# Redesigning an antibody Fv against ZapA

The target, cell division protein ZapA from an Acidobacteriota bacterium: MPQDSSNVTNVEIHGLTYAVRSSLEPDVVNKYAAHVEKKMMDVETDEKAPTDSLKVAVLAALNITDEYFSSEGADQSVMRQVLKQVENLEKLIDEALASHA

The starting Fv: VH: DVQLQESGPSLVKPSQTLSLTCSVTGDSVSSNVWSWIRKFPGNRLEYMGYVNTSGKTYYNPSLKSRISITRDTSKNQYYLDLNSVTTEDTATYYCANYMLRYWGQGTLVTVSA VL: DIVLTQSPATLSVTPGNSVSLSCRASQSVDKSLHWYQQKSHESPRLLIKFASESLSGIPSRFSGSGSGTDFTLSINSVETEDFGMYFCQQHYQAPRTFGGGTKLEIK

Predicted structure:
Amino acid sequence: MPQDSSNVTNVEIHGLTYAVRSSLEPDVVNKYAAHVEKKMMDVETDEKAPTDSLKVAVLAALNITDEYFSSEGADQSVMRQVLKQVENLEKLIDEALASHA
Amino acid sequence: DVQLQESGPSLVKPSQTLSLTCSVTGDSVSSNVWSWIRKFPGNRLEYMGYVNTSGKTYYNPSLKSRISITRDTSKNQYYLDLNSVTTEDTATYYCANYMLRYWGQGTLVTVSA
Amino acid sequence: DIVLTQSPATLSVTPGNSVSLSCRASQSVDKSLHWYQQKSHESPRLLIKFASESLSGIPSRFSGSGSGTDFTLSINSVETEDFGMYFCQQHYQAPRTFGGGTKLEIK
Repeated sequence: MPQDSSNVTNVEIHGLTYAVRSSLEPDVVNKYAAHVEKKMMDVETDEKAPTDSLKVAVLAALNITDEYFSSEGADQSVMRQVLKQVENLEKLIDEALASHA
Repeated sequence: DVQLQESGPSLVKPSQTLSLTCSVTGDSVSSNVWSWIRKFPGNRLEYMGYVNTSGKTYYNPSLKSRISITRDTSKNQYYLDLNSVTTEDTATYYCANYMLRYWGQGTLVTVSA
Repeated sequence: DIVLTQSPATLSVTPGNSVSLSCRASQSVDKSLHWYQQKSHESPRLLIKFASESLSGIPSRFSGSGSGTDFTLSINSVETEDFGMYFCQQHYQAPRTFGGGTKLEIK
């Protein structure tokens, strides 16, 4: 977190609980968590789905990243905010991956 | 590819512990999140809980103090223990993955004196 | 816990006709509602995810709609293989919960 955070929101994503520290309202953090969960479910229900939750999480993150770079990219302030959130999500995934190994 | 198979006793006496095994093939127990679900007579389904990739568990509050889900990664199995059963615990028990995409065939457990 | 109420409890239909099955949630689950089919002596089968999203290998006659609290599974031109139980399931809030089911049977 590059800035001081005022909120902690607990979310569950694919069986792991995360304490997300940010200035965002809990409803917004929950919306982000639901989006990640949906993308992981999309990967797992694909007929060519990987068999392992780590690979599912990485593929979901790639799909979210593709979504980001494909959406529009014109607003620099929105872009900076989204990139900051991606960095926060990457830290959460790294913690889950480390505990999986 | 992924296959789940429940095993364990089909009959358990009241006040005993119901113990079931889920054997997983085609995937590693340590690399996924695995669930237990049961279906009561009358077709009511209940999500019981899961064990995640780090070995941590979630239990439905309705079963809290009575349920334990564990795993043995060397045998590629995970387990359900339900303590202090009554006839109301008679159900078909299923193992499944986290997203409930892949299910075992189910095993009927009857709780009777 | 979020209660899912399915109606009707039993739906009798002549093959070839179309039907709609209802699932109503006690509070909003957004689109985090999934539909399962369970035939006799089989395990549940995922039919529709996230209210309306189809899955590979599921016949196109199955479709879903809804958001929030009111959801519908539609089966266009029911076939004899479709008879069995249908459950909705929410994954919006723990604990995950299932509806009480609708039995689809031949008229």

The site on the target has three parts. A stretch of strand and loop from Glu12 to Thr17 meets the heavy-chain loops. A helix running through Glu37 to Thr45, with methionines among its charged residues, lies against both antibody chains. A loop leading to Ser53 meets CDR-H1.

Residues are numbered sequentially along each chain, without an antibody numbering scheme. Each variant is built on and compared with the incumbent, the best design so far. All structures and binding effects are computed rather than measured, and may be mistaken.

## Heavy-chain Arg101Leu

Arg101, in CDR-H3, packs against target Thr45. The Arg101Leu change is predicted to help binding, and this variant becomes the incumbent. Leucine rests on both Glu44 and Thr45 of the target. A compact side chain probably fits this helix surface better than a long, charged one.

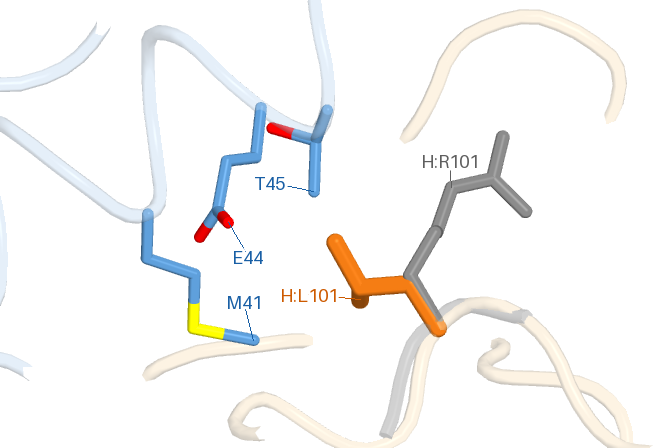
Heavy-chain Arg101Leu beside target Met41, Glu44 and Thr45, with the old side chain gray, the new one orange and target residues blue. Here and below, any dashes link polar atoms that lie close in one sampled model; the discussion ignores those that don't recur across predictions.

## Light-chain Leu55Trp

Leu55, in CDR-L2, also lies against target Thr45. Predicted consequence of Leu55Trp: weakened binding. Tryptophan keeps the contact and adds a hydrogen bond to that threonine's backbone, so the contacts do not explain the loss. Leucine stays.

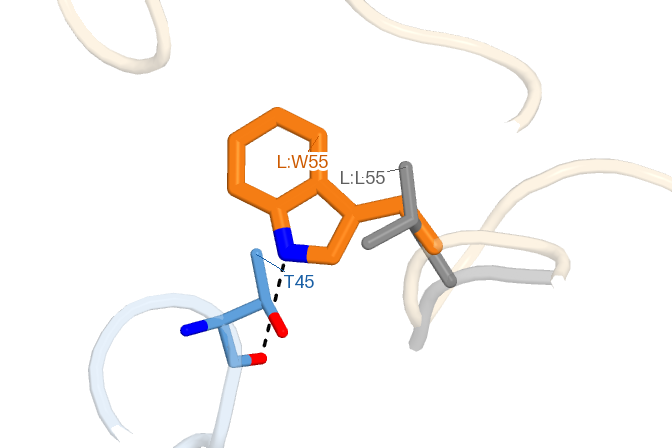
Light-chain Leu55Trp beside target Thr45.

## Heavy-chain Tyr98Leu

Tyr98, in CDR-H3, hydrogen-bonds to target Glu12 and covers His14 and Gly15. The sequence containing Tyr98Leu is predicted to bind more loosely and is set aside. Leucine retains only the contact with target His14. The lost hydroxyl and flat ring may both contribute.

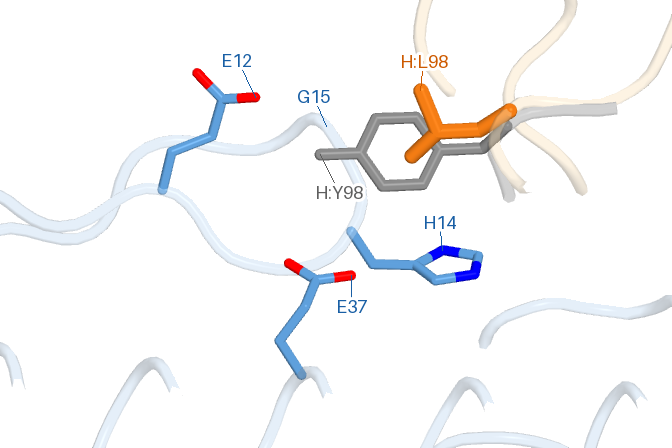
Heavy-chain Tyr98Leu with target Glu12, His14, Gly15 and Glu37.

## Heavy-chain Ser54Pro + Tyr98Ile

Ser54, in CDR-H2, grazes target Leu16, while Tyr98 spans target Glu12, His14 and Gly15. The combined change is predicted to be about neutral for binding, and the incumbent stands. Isoleucine keeps only target His14, but proline now packs against target Leu16. That gain may offset the loss; either way, tyrosine is not indispensable.

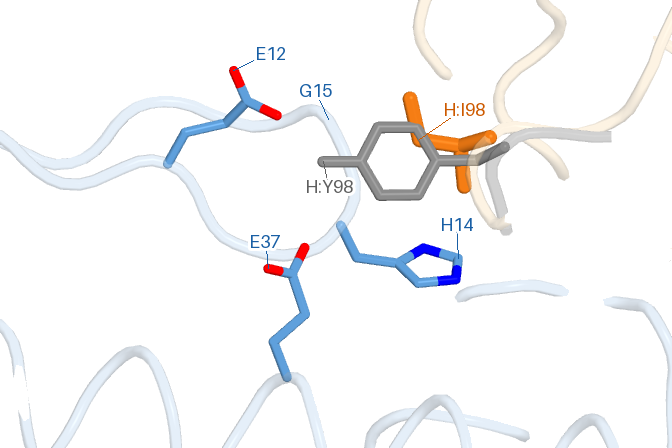
Heavy-chain Tyr98Ile with target Glu12, His14, Gly15 and Glu37.

## Heavy-chain Ser31Gln + Asn97Asp + Leu101Val

Ser31, in CDR-H1, hydrogen-bonds through its backbone to target Ser53. Asn97 brushes target Glu44, and Leu101 rests on target Glu44 and Thr45. Predicted consequence: greatly weakened binding, so none is kept. No reliable bound structure emerges. Aspartate may be repelled by target Glu44, but the blame cannot be assigned to one replacement.

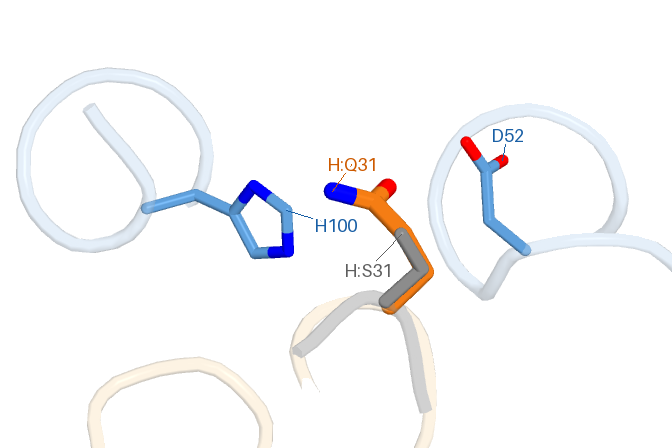
Heavy-chain Ser31Gln, laid onto the incumbent's pose, with target Asp52 and His100.

## Heavy-chain Gly26Gln + Tyr102Asn

Gly26, in CDR-H1, has no lasting target contact, and Tyr102, in CDR-H3, only skims target Glu44. The sequence containing both replacements is predicted to bind about as tightly and is not adopted. Neither new residue engages the target, suggesting that both are peripheral.

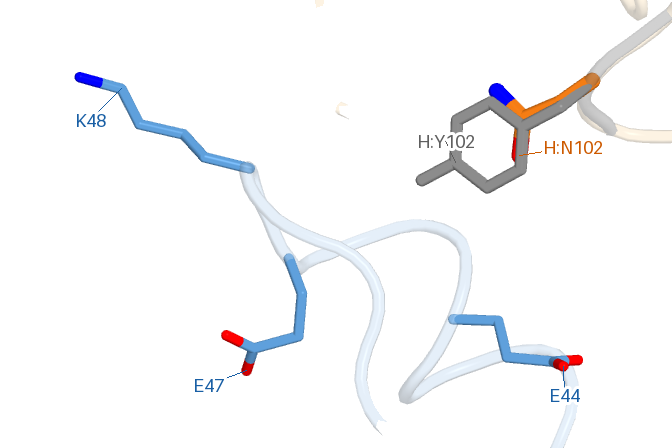
Heavy-chain Tyr102Asn near target Glu44, Glu47 and Lys48.

## Heavy-chain Leu101Arg + light-chain Ser32Thr

Leu101 covers target Glu44 and Thr45, whereas Ser32, in CDR-L1, makes no steady contact. This change is predicted to hurt binding and is dropped. The restored arginine scarcely reaches target Thr45, and the new threonine stays clear of the target. Together with the first variant, this points to arginine as the likelier cause.

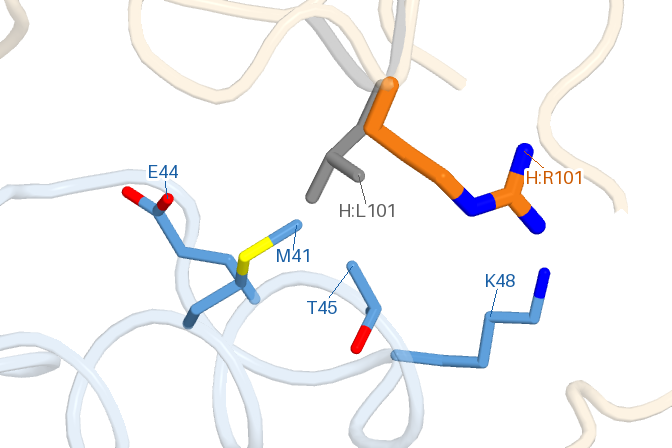
Heavy-chain Leu101Arg with target Met41, Glu44, Thr45 and Lys48.

## Heavy-chain Tyr98Phe + light-chain Glu53Leu

Tyr98 hydrogen-bonds to target Glu12, and Glu53, in CDR-L2, forms a salt bridge with target Lys38 while sitting near Asp42. Predicted consequence: sharply weakened binding, and the incumbent remains. The complex cannot be modelled with confidence. Neither new side chain can make its predecessor's polar bond. Since Tyr98Ile was tolerated in another pairing, the missing hydroxyl alone seems an insufficient explanation.

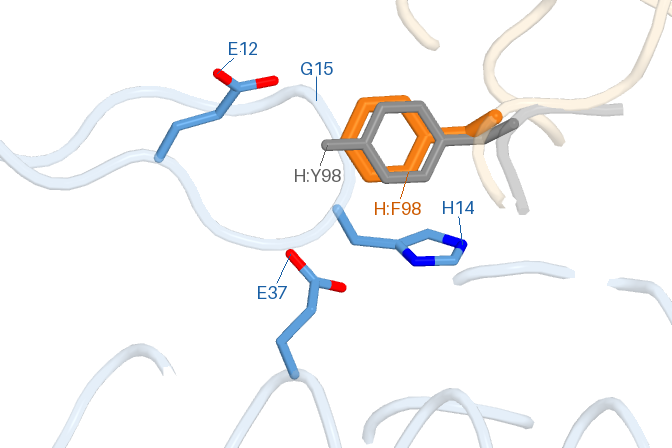
Heavy-chain Tyr98Phe with target Glu12, His14, Gly15 and Glu37.

## Heavy-chain Thr53Val + Ser54Gly + Met99Leu

Thr53 and Ser54, in CDR-H2, lightly touch target Leu16, and Thr53 also grazes target Ser53. Met99, in CDR-H3, packs against target Met41. The sequence containing these replacements is predicted to bind more loosely and is discarded. Leucine reaches target His14, Met41 and Glu44, and valine changes little. However, glycine makes no contact, and heavy-chain Asn52 leaves target Leu16. A loosened CDR-H2 may outweigh the new packing.

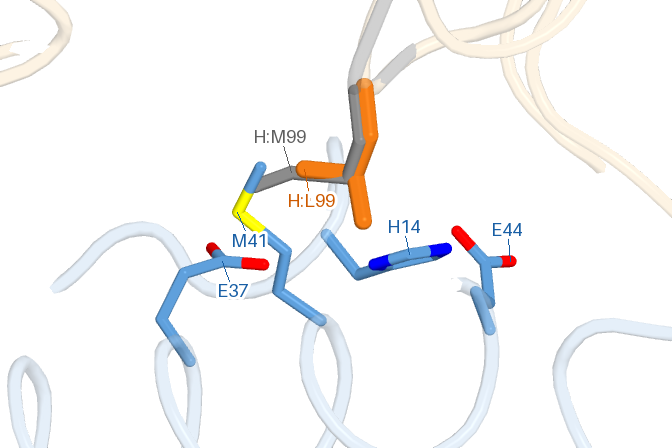
Heavy-chain Met99Leu with target His14, Glu37, Met41 and Glu44.

## Heavy-chain Tyr102Trp + light-chain Ser56Pro

Tyr102 skims target Glu44, and Ser56, in CDR-L2, has no regular partner. The change is predicted to be roughly neutral for binding and is not retained. Tryptophan reaches target Thr51 and proline meets target Glu47, but such contacts at the rim apparently add little.

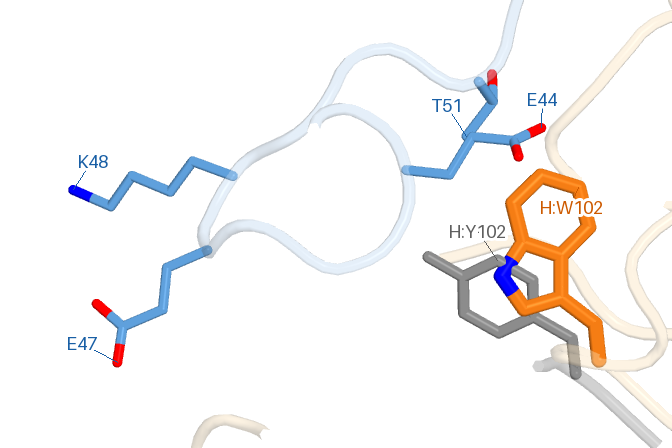
Heavy-chain Tyr102Trp with target Glu44, Glu47, Lys48 and Thr51.

## Heavy-chain Ser31Arg + Ser54Gly + Met99Phe

Ser31 bonds through its backbone to target Ser53, Ser54 grazes target Leu16, and Met99 lies on target Met41. Predicted consequence: strengthened binding, making this the incumbent.

Phenylalanine nestles among target His14, Glu37, Met40, Met41 and Glu44. Its heavy-chain neighbors Asn97 and Tyr98 gain hydrogen bonds to target Glu44 and Glu37, respectively. Arginine keeps the backbone pairing and lies along target Asp52, while glycine touches nothing. The ring plausibly fills the space between the target's loop and helix, although its contribution is not isolated.

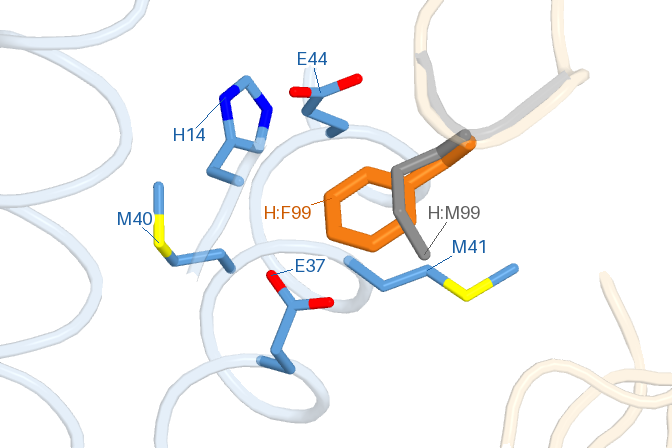
Heavy-chain Met99Phe with target His14, Glu37, Met40, Met41 and Glu44.

## Heavy-chain Asn32Arg

Asn32, in CDR-H1, hydrogen-bonds to the backbone of target Thr51. The sequence containing Asn32Arg is predicted to bind more loosely, so asparagine stays. Arginine preserves that bond and adds a salt bridge to target Glu44, but heavy-chain Tyr98 loses its bond to target Glu12. The larger residue may disturb its surroundings more than the charge pair repays.

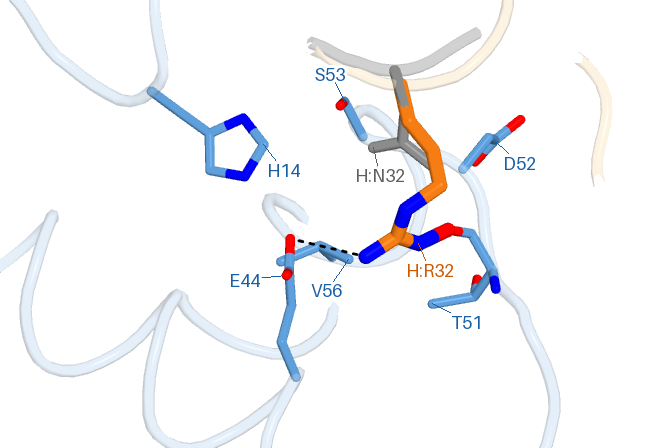
Heavy-chain Asn32Arg with target His14, Glu44, Thr51, Asp52 and Ser53.

## Heavy-chain Asn97Ser + light-chain Phe50Tyr

Asn97 hydrogen-bonds to target Glu44, and Phe50, in CDR-L2, packs against target Lys38 and Met41. The change is predicted to be about neutral for binding, leaving the incumbent in place. Serine gives up the bond, and tyrosine reproduces the packing. The bond seems dispensable here, and either ring appears to serve.

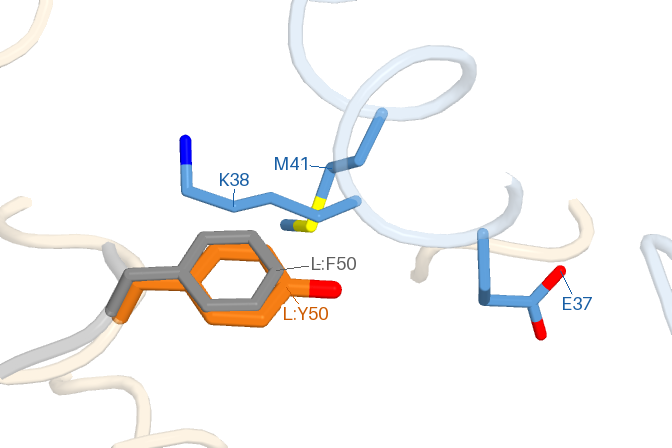
Light-chain Phe50Tyr with target Glu37, Lys38 and Met41.

## Heavy-chain Asp27Ser + Leu101His

Asp27, in CDR-H1, just reaches target Thr51, while Leu101 covers target Glu44 and Thr45. Predicted consequence: broadly preserved binding, and neither is carried forward. Histidine holds only target Thr45, but the new serine packs against target Thr51, and light-chain Ser56 bonds to target Glu47. Gains and losses may cancel.

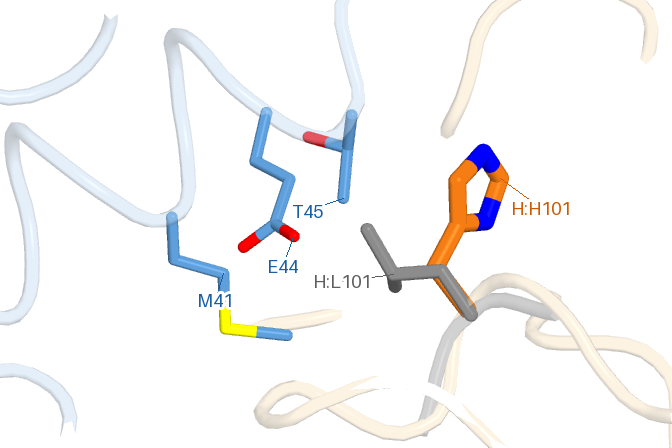
Heavy-chain Leu101His with target Met41, Glu44 and Thr45.

## Heavy-chain Asp27Leu + light-chain Ala94Trp

Asp27 makes glancing contact with target Thr51, and Ala94, in CDR-L3, makes none that persists. The sequence containing both replacements is predicted to bind more tightly and becomes the incumbent.

Leucine packs against target Pro50 and Thr51, whereas tryptophan only brushes target Glu12. Heavy-chain Asn32 shifts its hydrogen bonding from target Thr51 to Asp52 and Ser53, and heavy-chain Tyr58 bonds to target Thr17. A nonpolar side chain should suit the proline ring better than a carboxylate does, though the two replacements share the credit.

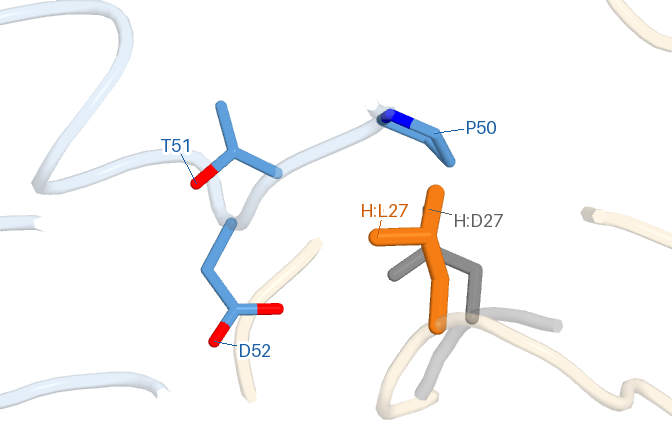
Heavy-chain Asp27Leu with target Pro50, Thr51 and Asp52.

## Heavy-chain Phe99Asp

Phe99 sits among target His14, Glu37, Met40, Met41 and Glu44. The Phe99Asp change is predicted to hurt binding and is rejected. Aspartate loses much of the packing and brings negative charge close to target Glu37 and Glu44. Heavy-chain Asn97 and Tyr98 also lose their bonds to those glutamates. Repulsion and unfilled space probably act together.

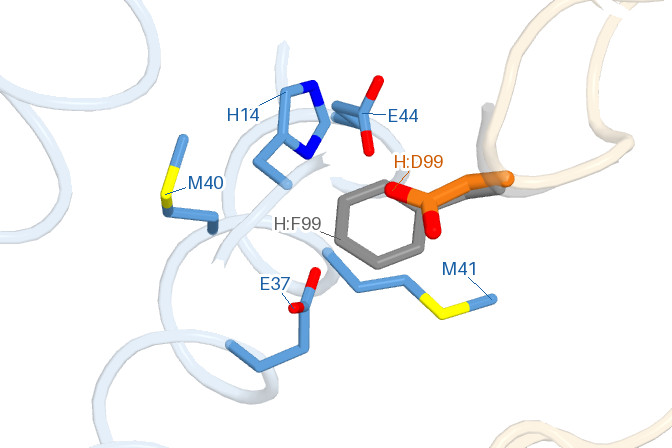
Heavy-chain Phe99Asp with target His14, Glu37, Met40, Met41 and Glu44.

## Heavy-chain Arg31His + Asn32His + Phe99Tyr

Arg31 now forms a salt bridge with target Asp52, Asn32 bonds to target Asp52 and Ser53, and Phe99 lies between target His14 and the helix. Predicted consequence: much weakened binding, so the incumbent holds. Tyrosine keeps the packing and adds hydrogen bonds to target Glu37, but the histidines give up the polar links to target Asp52. Those losses may be responsible, though a cost from the added hydroxyl cannot be excluded.

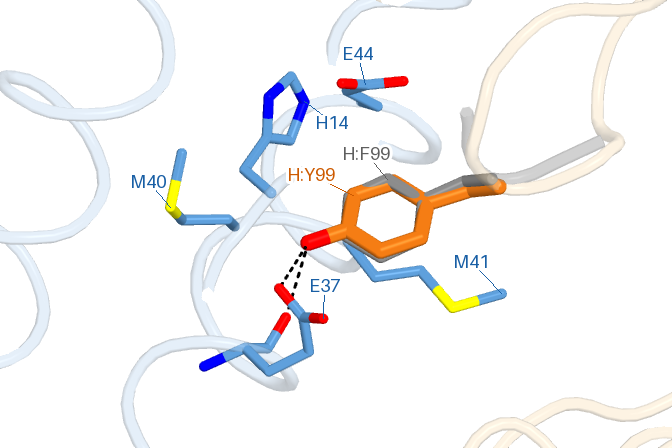
Heavy-chain Phe99Tyr with target His14, Glu37, Met40, Met41 and Glu44.

## The resulting design

The best design carries heavy-chain Asp27Leu + Ser31Arg + Ser54Gly + Met99Phe + Arg101Leu and light-chain Ala94Trp. It is predicted to bind far better than the starting Fv, with a confidently modelled interface.

Its sequence: VH: DVQLQESGPSLVKPSQTLSLTCSVTGLSVSRNVWSWIRKFPGNRLEYMGYVNTGGKTYYNPSLKSRISITRDTSKNQYYLDLNSVTTEDTATYYCANYFLLYWGQGTLVTVSA VL: DIVLTQSPATLSVTPGNSVSLSCRASQSVDKSLHWYQQKSHESPRLLIKFASESLSGIPSRFSGSGSGTDFTLSINSVETEDFGMYFCQQHYQWPRTFGGGTKLEIK

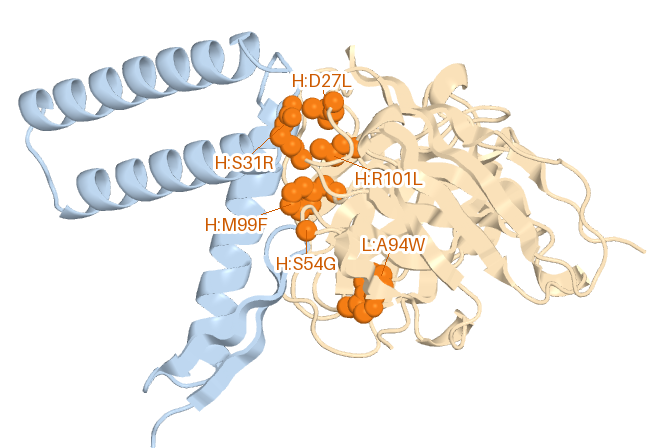
The final complex, with the target pale blue, the binder pale orange and side chains that differ from the start as orange spheres.

## What the target wants from a binder

At the center, the predictions favor a large, nonpolar ring at heavy-chain 99, reaching target His14, Met40 and Met41. Tyrosine at heavy-chain 98 covers target His14 and Gly15 and bonds to Glu12 and Glu37. Leucine is favored over arginine at heavy-chain 101, and over tryptophan at light-chain 55, both beside target Thr45. An aromatic residue at light-chain 50 covers target Lys38 and Met41, and the salt bridge from light-chain Glu53 to target Lys38 seems worth keeping.

Along the target's Pro50 to Ser53 segment, the favored combination is heavy-chain Leu27 for packing, with Arg31 and Asn32 as polar partners for target Asp52.

The predictions discourage negative charge in CDR-H3 near target Glu37 and Glu44, and larger residues at heavy-chain 32. Changes at the rim, such as heavy-chain 26 and 102, offer little. An added hydrogen bond or salt bridge does not by itself promise tighter predicted binding, particularly when it comes with a bulkier side chain.